Fitting a minibinder to a DUF5680 domain-containing protein

How can one small protein suit a surface that is greasy in some places and charged in others? This site on a DUF5680 domain-containing protein, from candidate bacterial phyla, mixes aromatic rings, acidic and basic side chains, and exposed backbone. A binder must cover nonpolar surface while finding partners for any polar groups it takes away from water.

The target sequence is MVGTLELQKLLREFNTGGYADAQMASETAKYISNGKGGLILRTKNGSFSYEDEFYGGQPYSGNETIWQGKVAIFRCVYWGVFREEVAESFLRKALAQGPTGNCVHRGPESFVEGDLEYRNGCVGTLDEFRQTERIYKAGKEIYVGYFYGGRVNSDQINAQN

The 63-residue minibinder starts as GRLYDIQEAIAIAFRKFPGYHRKRIAILVFQAREEMGLDDPDHLYTPEELEEIIRRVRERYGR

Predicted starting complex, target first:
Amino acid sequence: MVGTLELQKLLREFNTGGYADAQMASETAKYISNGKGGLILRTKNGSFSYEDEFYGGQPYSGNETIWQGKVAIFRCVYWGVFREEVAESFLRKALAQGPTGNCVHRGPESFVEGDLEYRNGCVGTLDEFRQTERIYKAGKEIYVGYFYGGRVNSDQINAQN
Amino acid sequence: GRLYDIQEAIAIAFRKFPGYHRKRIAILVFQAREEMGLDDPDHLYTPEELEEIIRRVRERYGR
């Protein structure tokens, strides 16, 4: 069974596939039509495979799944909306920082550049989490994204409080 | 000239629109190829077809 820290590193590695433009020349990740107006971004790492299936670009919605072999072990579902175009590029800058503090997915707890501020409110671990990320411009919310998920096919859900 | 597959076309679109949400760009590329009647999974794009894809993506993204 994959430990929570190992799962967090694995998810980060799959998500870092959006890291550099030069990596898109690699055949490790491909955008595939799902035949229903959505796309699947698919990659593999050893015995693990990953898919991010999504619809729309704005607003957007989708889900991430990690399998070990044929068994799904992790899922995250999400929805997000950009209210201003500048949030799109700023979100990418924030996500490039990686999660910090209590955050286990997406960007850091906080990232500020000029009058733009990314904040990531995260509760839980990758075993069971909920996460809301927002971008503000001069204090006005111009982006929000909701991310919820956790382990699937696992007996290890009940953490001691 | 050189021919491009869909993944190369998407990568080129990412570089042309570096500040935009990548999932939105990818969706728009697939929509553009469908509108052009070039959505066969194995279709290889000419430079002229790629320029038209980029033009359609720019138009829909709000230029």

Every structure here, and every gain or loss in binding, is computed rather than measured. Each mutant is compared with the current lead, the best design up to that point.

Is the predicted effect of H21R with I27L on affinity positive, negative or null? Positive, and both mutations carry forward. In the binder loop before helix 2, Arg21 keeps histidine's hydrogen bond to the target's Gly57 backbone and adds a salt bridge to Glu88. On helix 2, Leu27 still rests against target Leu39 and Phe54 and now reaches Gly56. Charge pairing and a better fit may each contribute.

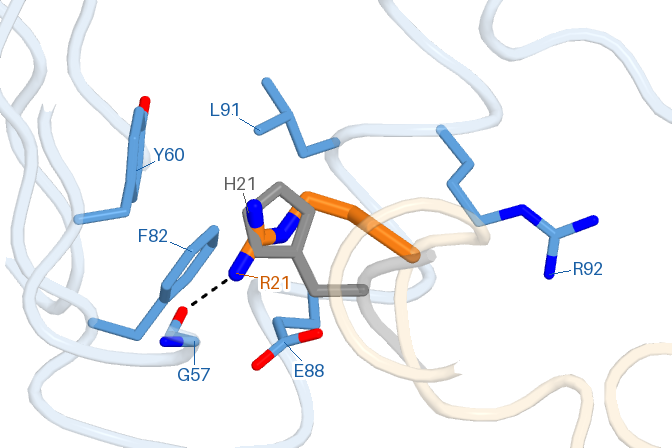
H21R is shown with the old side chain gray, the new one orange, and target residues including Gly57, Phe82 and Glu88 blue. The close-ups each come from a single predicted structure, whose polar contacts are dashed; a bond that most other predictions lack is treated as absent in the text.

Would A26Y with L27T bind any differently from the current lead? Yes, it is predicted to bind far more weakly. On helix 2, Tyr26 goes beyond alanine's contact with target Tyr31 to hydrogen-bond with the backbone of Ala29 and Tyr31. Binder Thr27, however, gives up target Leu39 and Phe54. A short polar side chain probably covers that greasy patch poorly, and the added hydrogen bonds do not rescue the pair.

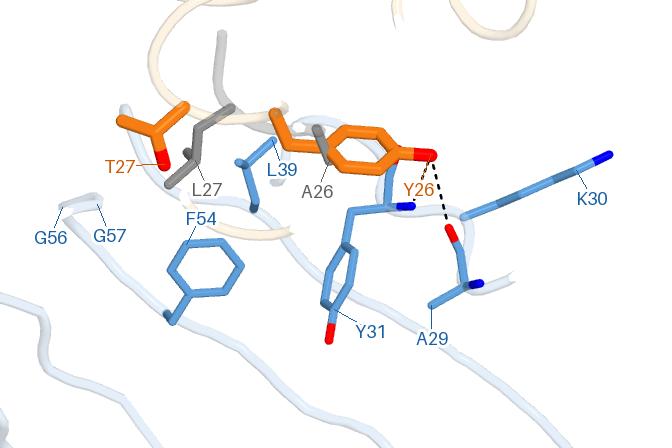
L27T and A26Y appear beside target Ala29, Tyr31, Leu39 and Phe54.

Does F14K with L27Y raise, lower or preserve binding? It lowers predicted binding. On helix 1, Phe14 lies against target Asp21 and Arg92, whereas lysine loses that packing and puts a positive charge near the arginine. Binder Tyr27 gains a hydrogen bond to the target's Gly37 backbone but leaves Phe54. Repulsion, altered packing or both could explain the decline.

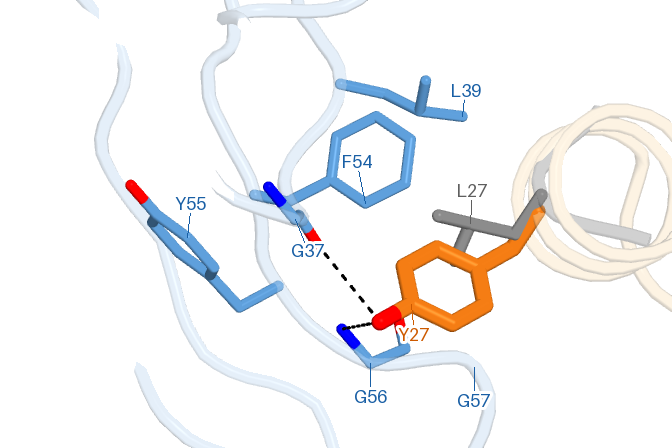
L27Y is drawn with target Gly37, Leu39, Phe54 and Tyr55.

Is it true or false that Q7I with K23M would boost affinity? False; predicted affinity falls sharply. In the current lead, Gln7 on helix 1 hydrogen-bonds to the target's Tyr31 backbone, and Lys23 on helix 2 forms a salt bridge with target Asp52. Neither nonpolar replacement can supply those bonds. The mutant has no reliable modelled placement, so this explanation rests on the old contacts alone.

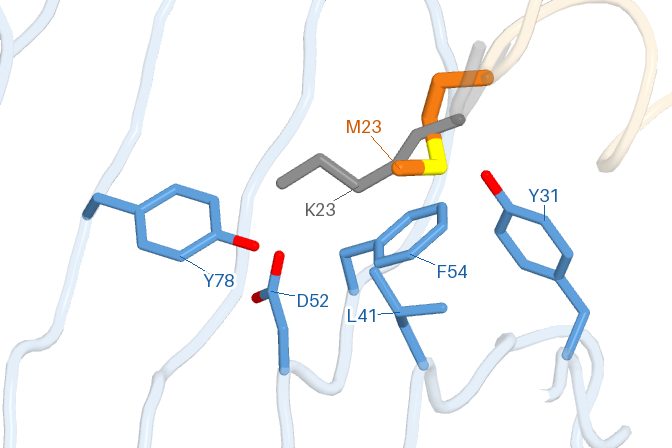
K23M is shown among target Tyr31, Asp52, Phe54 and Tyr78.

Could you check whether R21Y with A26Y gives the target a stronger partner than the current lead? The prediction is a much weaker one. Binder Tyr21 lies against target Tyr60, Phe82 and Glu88 but cannot replace arginine's salt bridge. Binder Tyr26 touches only target Tyr31, as alanine does. The mutant seems to surrender a useful charge while adding unhelpful bulk.

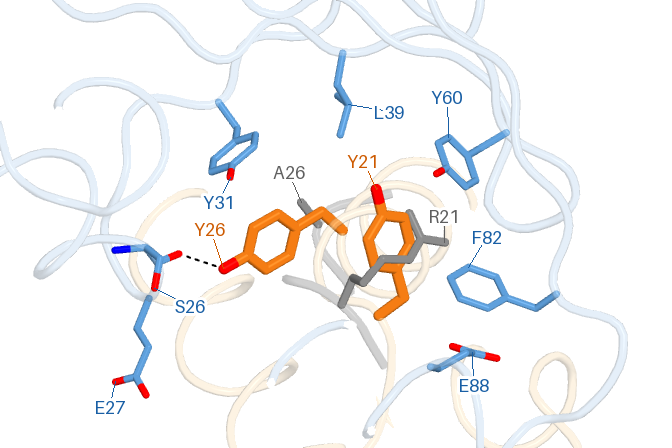
R21Y and A26Y appear with target Tyr31, Tyr60, Phe82 and Glu88.

Is the mutant with K23F and F30L likely to gain or lose affinity? It is predicted to lose a great deal, and no dependable complex emerges. Phenylalanine at binder position 23 has no charge to offer target Asp52. Farther along helix 2, Phe30 spans target Tyr31, Ile32, Ser33 and Leu39, a surface that the smaller leucine may cover less well.

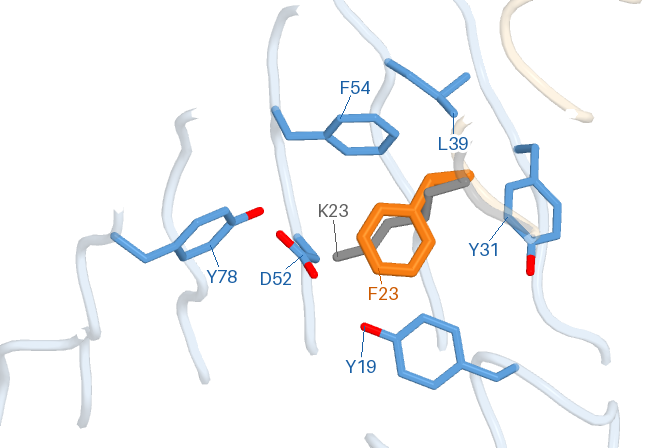
K23F is drawn near target Tyr31, Asp52, Phe54 and Tyr78.

Is the effect of Q7L with K23R on affinity positive, negative or null? Strongly negative in the prediction, with the binder's placement left uncertain. Leucine cannot reproduce binder Gln7's hydrogen bond to target Tyr31. Arginine keeps the charge of binder Lys23, though its broad tip may fit poorly beside target Asp52 and Phe54. Keeping that charge is evidently not enough when the glutamine also goes.

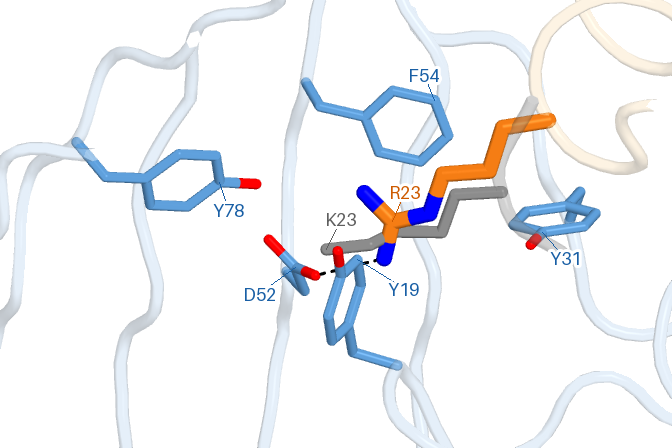
K23R is shown with target Tyr19, Asp52, Phe54 and Tyr78.

Would F14Q with R22P change how the binder holds the target? Yes, it is predicted to hold more strongly, and both mutations join the current lead. Binder Gln14 trades phenylalanine's packing for hydrogen bonds to the backbone of target Gln23 and Ala25, plus contact with Met24. At the start of helix 2, Pro22 gives up arginine's salt bridge to target Asp21 and contact with Tyr31, settling against Gln23, Met24 and Arg92. Binder Ile10 and Ala11 also meet target Ala25. Proline often suits a helix's first turn, and together the mutations appear to engage this target loop better.

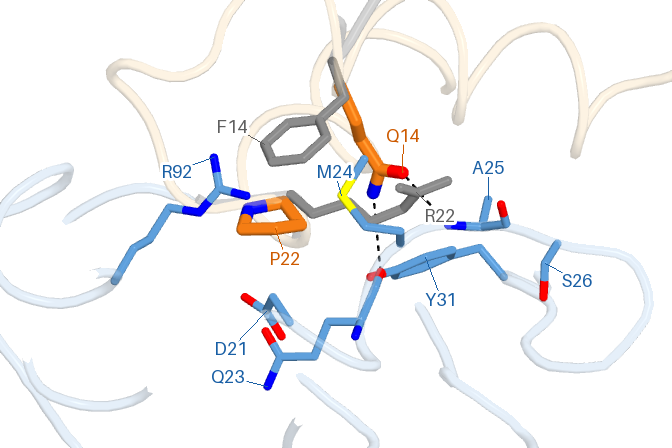
R22P and F14Q appear with target Asp21, Gln23, Met24, Ala25 and Arg92.

Does Q7R with F30R raise, lower or preserve binding? It greatly lowers predicted binding, leaving no trustworthy bound arrangement to inspect. In the current lead, binder Gln7 touches target Lys30 and Tyr31, while binder Phe30 covers a largely nonpolar strand surface. The arginines would plausibly put one charge beside a lysine and another where there is no acid to receive it.

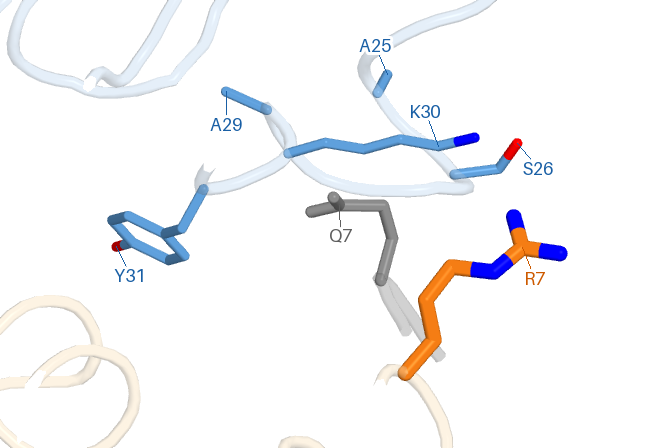
Q7R is drawn beside target Ala29, Lys30 and Tyr31.

True or false: would Q14N with R15L boost affinity? False; computed affinity goes down. Binder Asn14 loses glutamine's hold on target Gln23, Met24 and Ala25, probably because the same amide on a shorter arm cannot reach. Next door on helix 1, Arg15 only grazes target Met24 and leucine makes no lasting contact, although an effect of that mutation cannot be excluded.

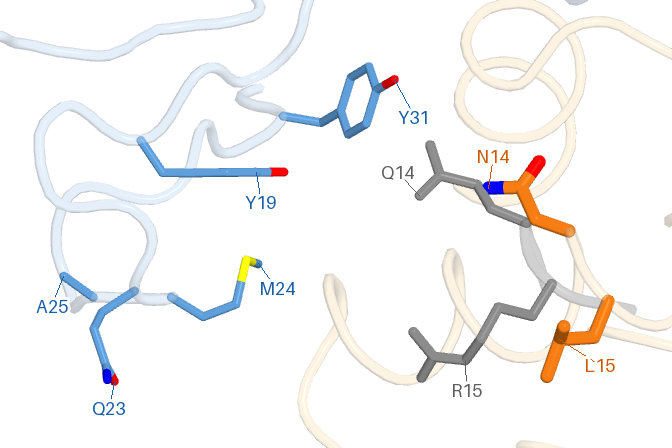
Q14N and R15L are shown with target Gln23, Met24 and Ala25.

Does Y20R with P22R give the target a stronger partner than the current lead? No, a weaker one is predicted. In the binder loop, Arg20 replaces tyrosine's hydrogen bond to target Glu85 with a salt bridge but drops contact with Glu88. Binder Arg22 meets target Tyr31 instead of proline's partners Gln23, Met24 and Arg92, and helix 1 loses packing against target Ala25. These losses seem to outweigh the new charge pair.

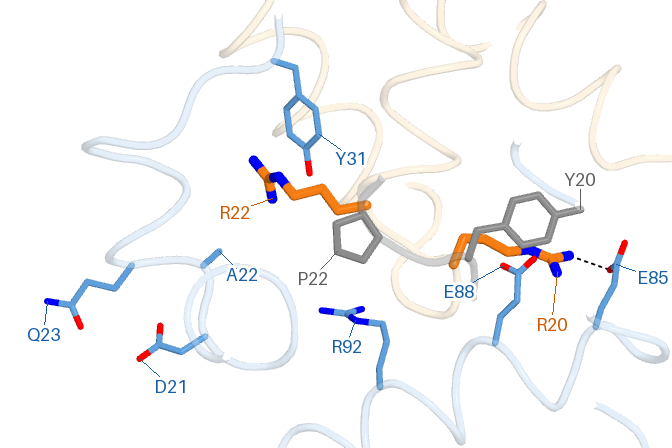
P22R and Y20R appear among target Gln23, Tyr31, Glu85, Glu88 and Arg92.

Is the mutant with I10V and L28Y likely to gain or lose affinity? It is expected to gain, and it becomes the current lead. On helix 1, the smaller Val10 keeps isoleucine's contacts with target Ala25 and Tyr31. On helix 2, Tyr28 just brushes target Gly57, where leucine has no lasting contact. The backbone of binder Tyr20 gains a hydrogen bond to target Arg92, while binder Leu27 loses target Phe54. These mixed changes do not clearly explain the improvement.

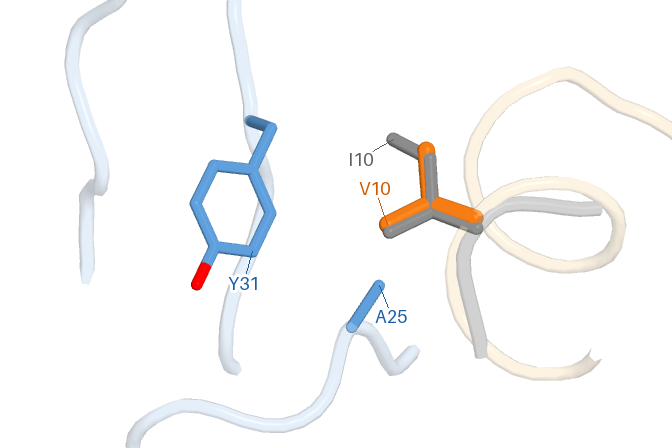
I10V is drawn with target Ala25 and Tyr31.

Is the effect of D5T with P18S on affinity positive, negative or null? Negative, by prediction. Both positions lie in binder loops. Neither residue at position 5 holds the target, and Ser18 keeps proline's backbone hydrogen bond to target Arg92, so local contacts offer no explanation. Losing proline's rigidity might account for helix 1 shedding contacts with target Gln23 and Ala25.

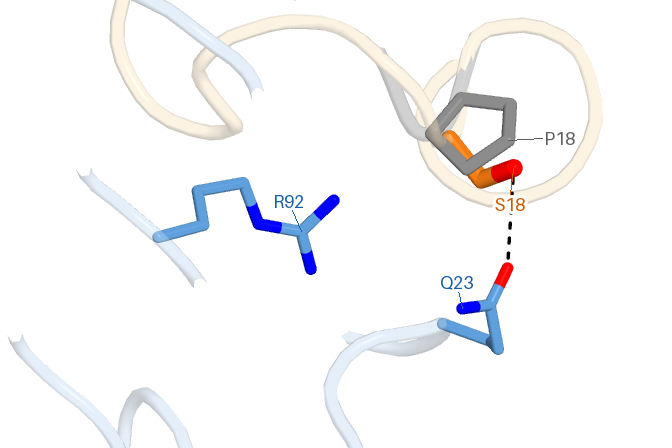
P18S is shown with target Gln23 and Arg92.

Would R21W with A26L bind any differently from the current lead? Yes, far more weakly in the model. Binder Trp21 reaches target Leu91, Arg92 and Leu95 but forfeits the salt bridge to Glu88 and the hydrogen bond to Gly57. Binder Leu26 finds no partner beyond alanine's, target Tyr31. Extra nonpolar contact appears a poor substitute for arginine's polar bonds, though crowding at position 26 could also be responsible.

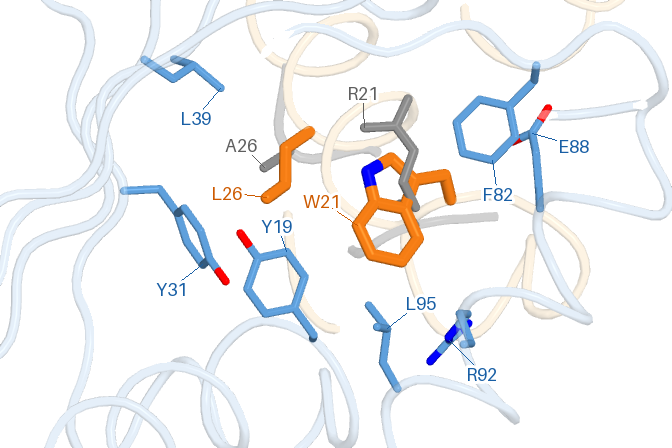
R21W and A26L appear with target Tyr31, Phe82, Glu88, Arg92 and Leu95.

Does P22R with R24Q raise, lower or preserve binding? It lowers computed binding. Binder Arg22 abandons proline's contacts with target Gln23 and Met24 and sits close to the like-charged Arg92. On helix 2, neutral Gln24 still touches target Gly57 but loses arginine's contact with Gln58 and salt bridge to Glu88. The pair probably adds a repulsion while removing an attraction.

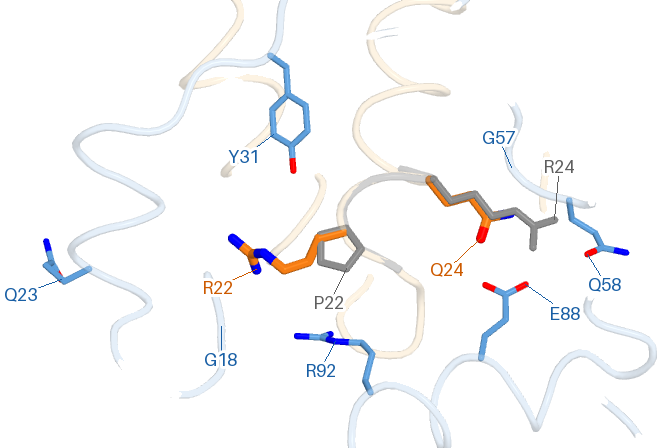
P22R and R24Q are drawn among target Gln23, Gly57, Gln58, Glu88 and Arg92.

Is it true or false that Q7Y with R63S would boost affinity? False; predicted affinity drops steeply. Binder Tyr7 stays against target Lys30 but loses glutamine's packing and hydrogen bond with Tyr31. At the binder's C terminus, Ser63 loses arginine's salt bridge to target Glu85. Each mutation removes a polar link, and either loss could matter.

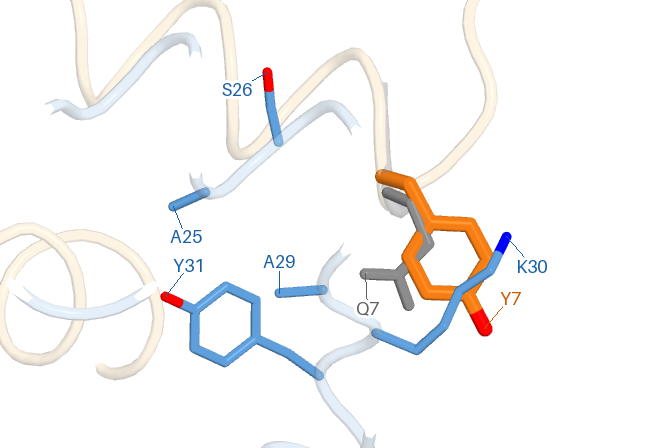
Q7Y is shown beside target Ala25, Lys30 and Tyr31.

Could you check whether Q14F with R24Q makes a stronger partner for the target? It makes a much weaker one, as modelled. Binder Phe14 leans on target Ala22 and Tyr31, but its ring cannot make glutamine's hydrogen bonds to the Gln23 and Ala25 backbone. Binder Gln24 again lacks the salt bridge to target Glu88. The new packing apparently fails to repay these polar losses.

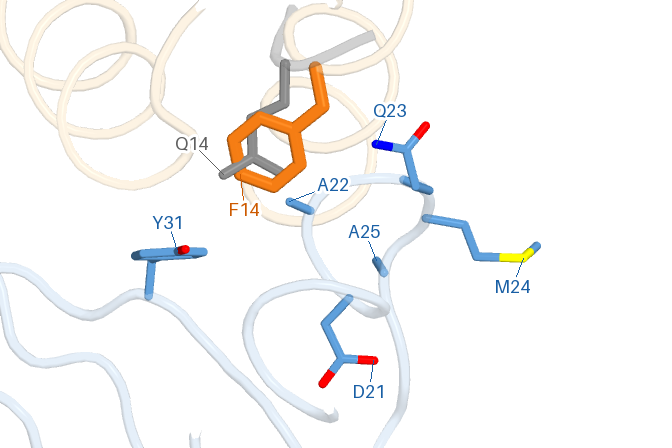
Q14F appears with target Ala22, Gln23, Met24, Ala25 and Tyr31.

Is the mutant with P22I and L27A likely to gain or lose affinity? It is expected to lose heavily. Binder Ile22 contacts target Asp21, Ser26 and Tyr31 in place of Gln23, Met24 and Arg92, and binder Gln14 lets go of target Gln23 and Met24. Binder Ala27 only skims target Leu39 and Gly56, which leucine covers. A disturbed loop contact and an underfilled patch are both plausible causes.

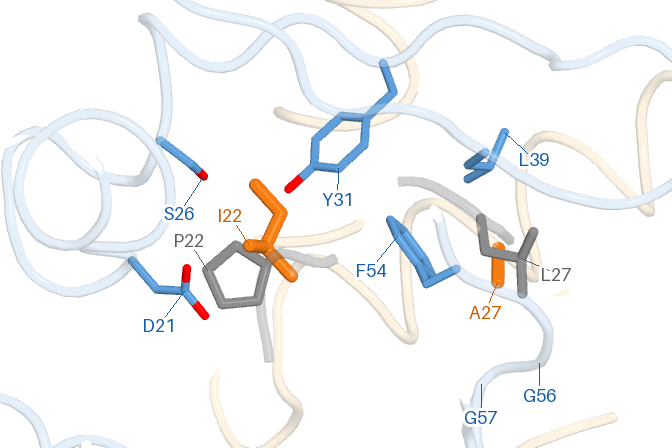
P22I and L27A are drawn with target Asp21, Ser26, Tyr31, Leu39 and Gly56.

The best design overall carries I10V, F14Q, H21R, R22P, I27L and L28Y. It is predicted to bind far better than the starting design, and its interface is modelled with confidence.

Its sequence is GRLYDIQEAVAIAQRKFPGYRPKRIALYVFQAREEMGLDDPDHLYTPEELEEIIRRVRERYGR

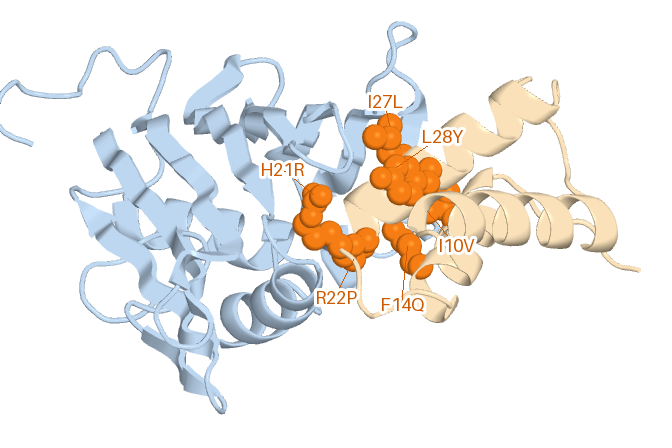
The whole final complex shows the target in pale blue and the binder in pale orange, with side chains that differ from the start as orange spheres.

What does this target want from a binder? Because the mutations come in pairs, preferences at single positions are inferences. The predictions favor positive side chains placed against the target's acids: binder Lys23 for Asp52, binder Arg21 and Arg24 for Glu88, and perhaps binder Arg63 for Glu85. They also favor glutamines at binder positions 7 and 14, long enough to hydrogen-bond with the target backbone at Tyr31 and at Gln23 and Ala25, respectively.

Around those polar links, the predictions favor nonpolar side chains of fitting size. Binder Phe30 spreads over the target's strand surface, binder Leu27 covers target Leu39, and the binder's compact Val10 and Ala26 meet target Tyr31. Binder Pro22, together with Gln14, holds the target stretch from Gln23 to Ala25, where many mutants predicted to be weaker lose contact.

The predictions argue against exchanging the polar anchors for greasy residues, placing positive charge at binder position 14 or 22 near target Arg92, enlarging binder position 26, or shrinking position 27. They favor a side chain that matches its partner in charge, reach and shape over one that merely touches more of the target.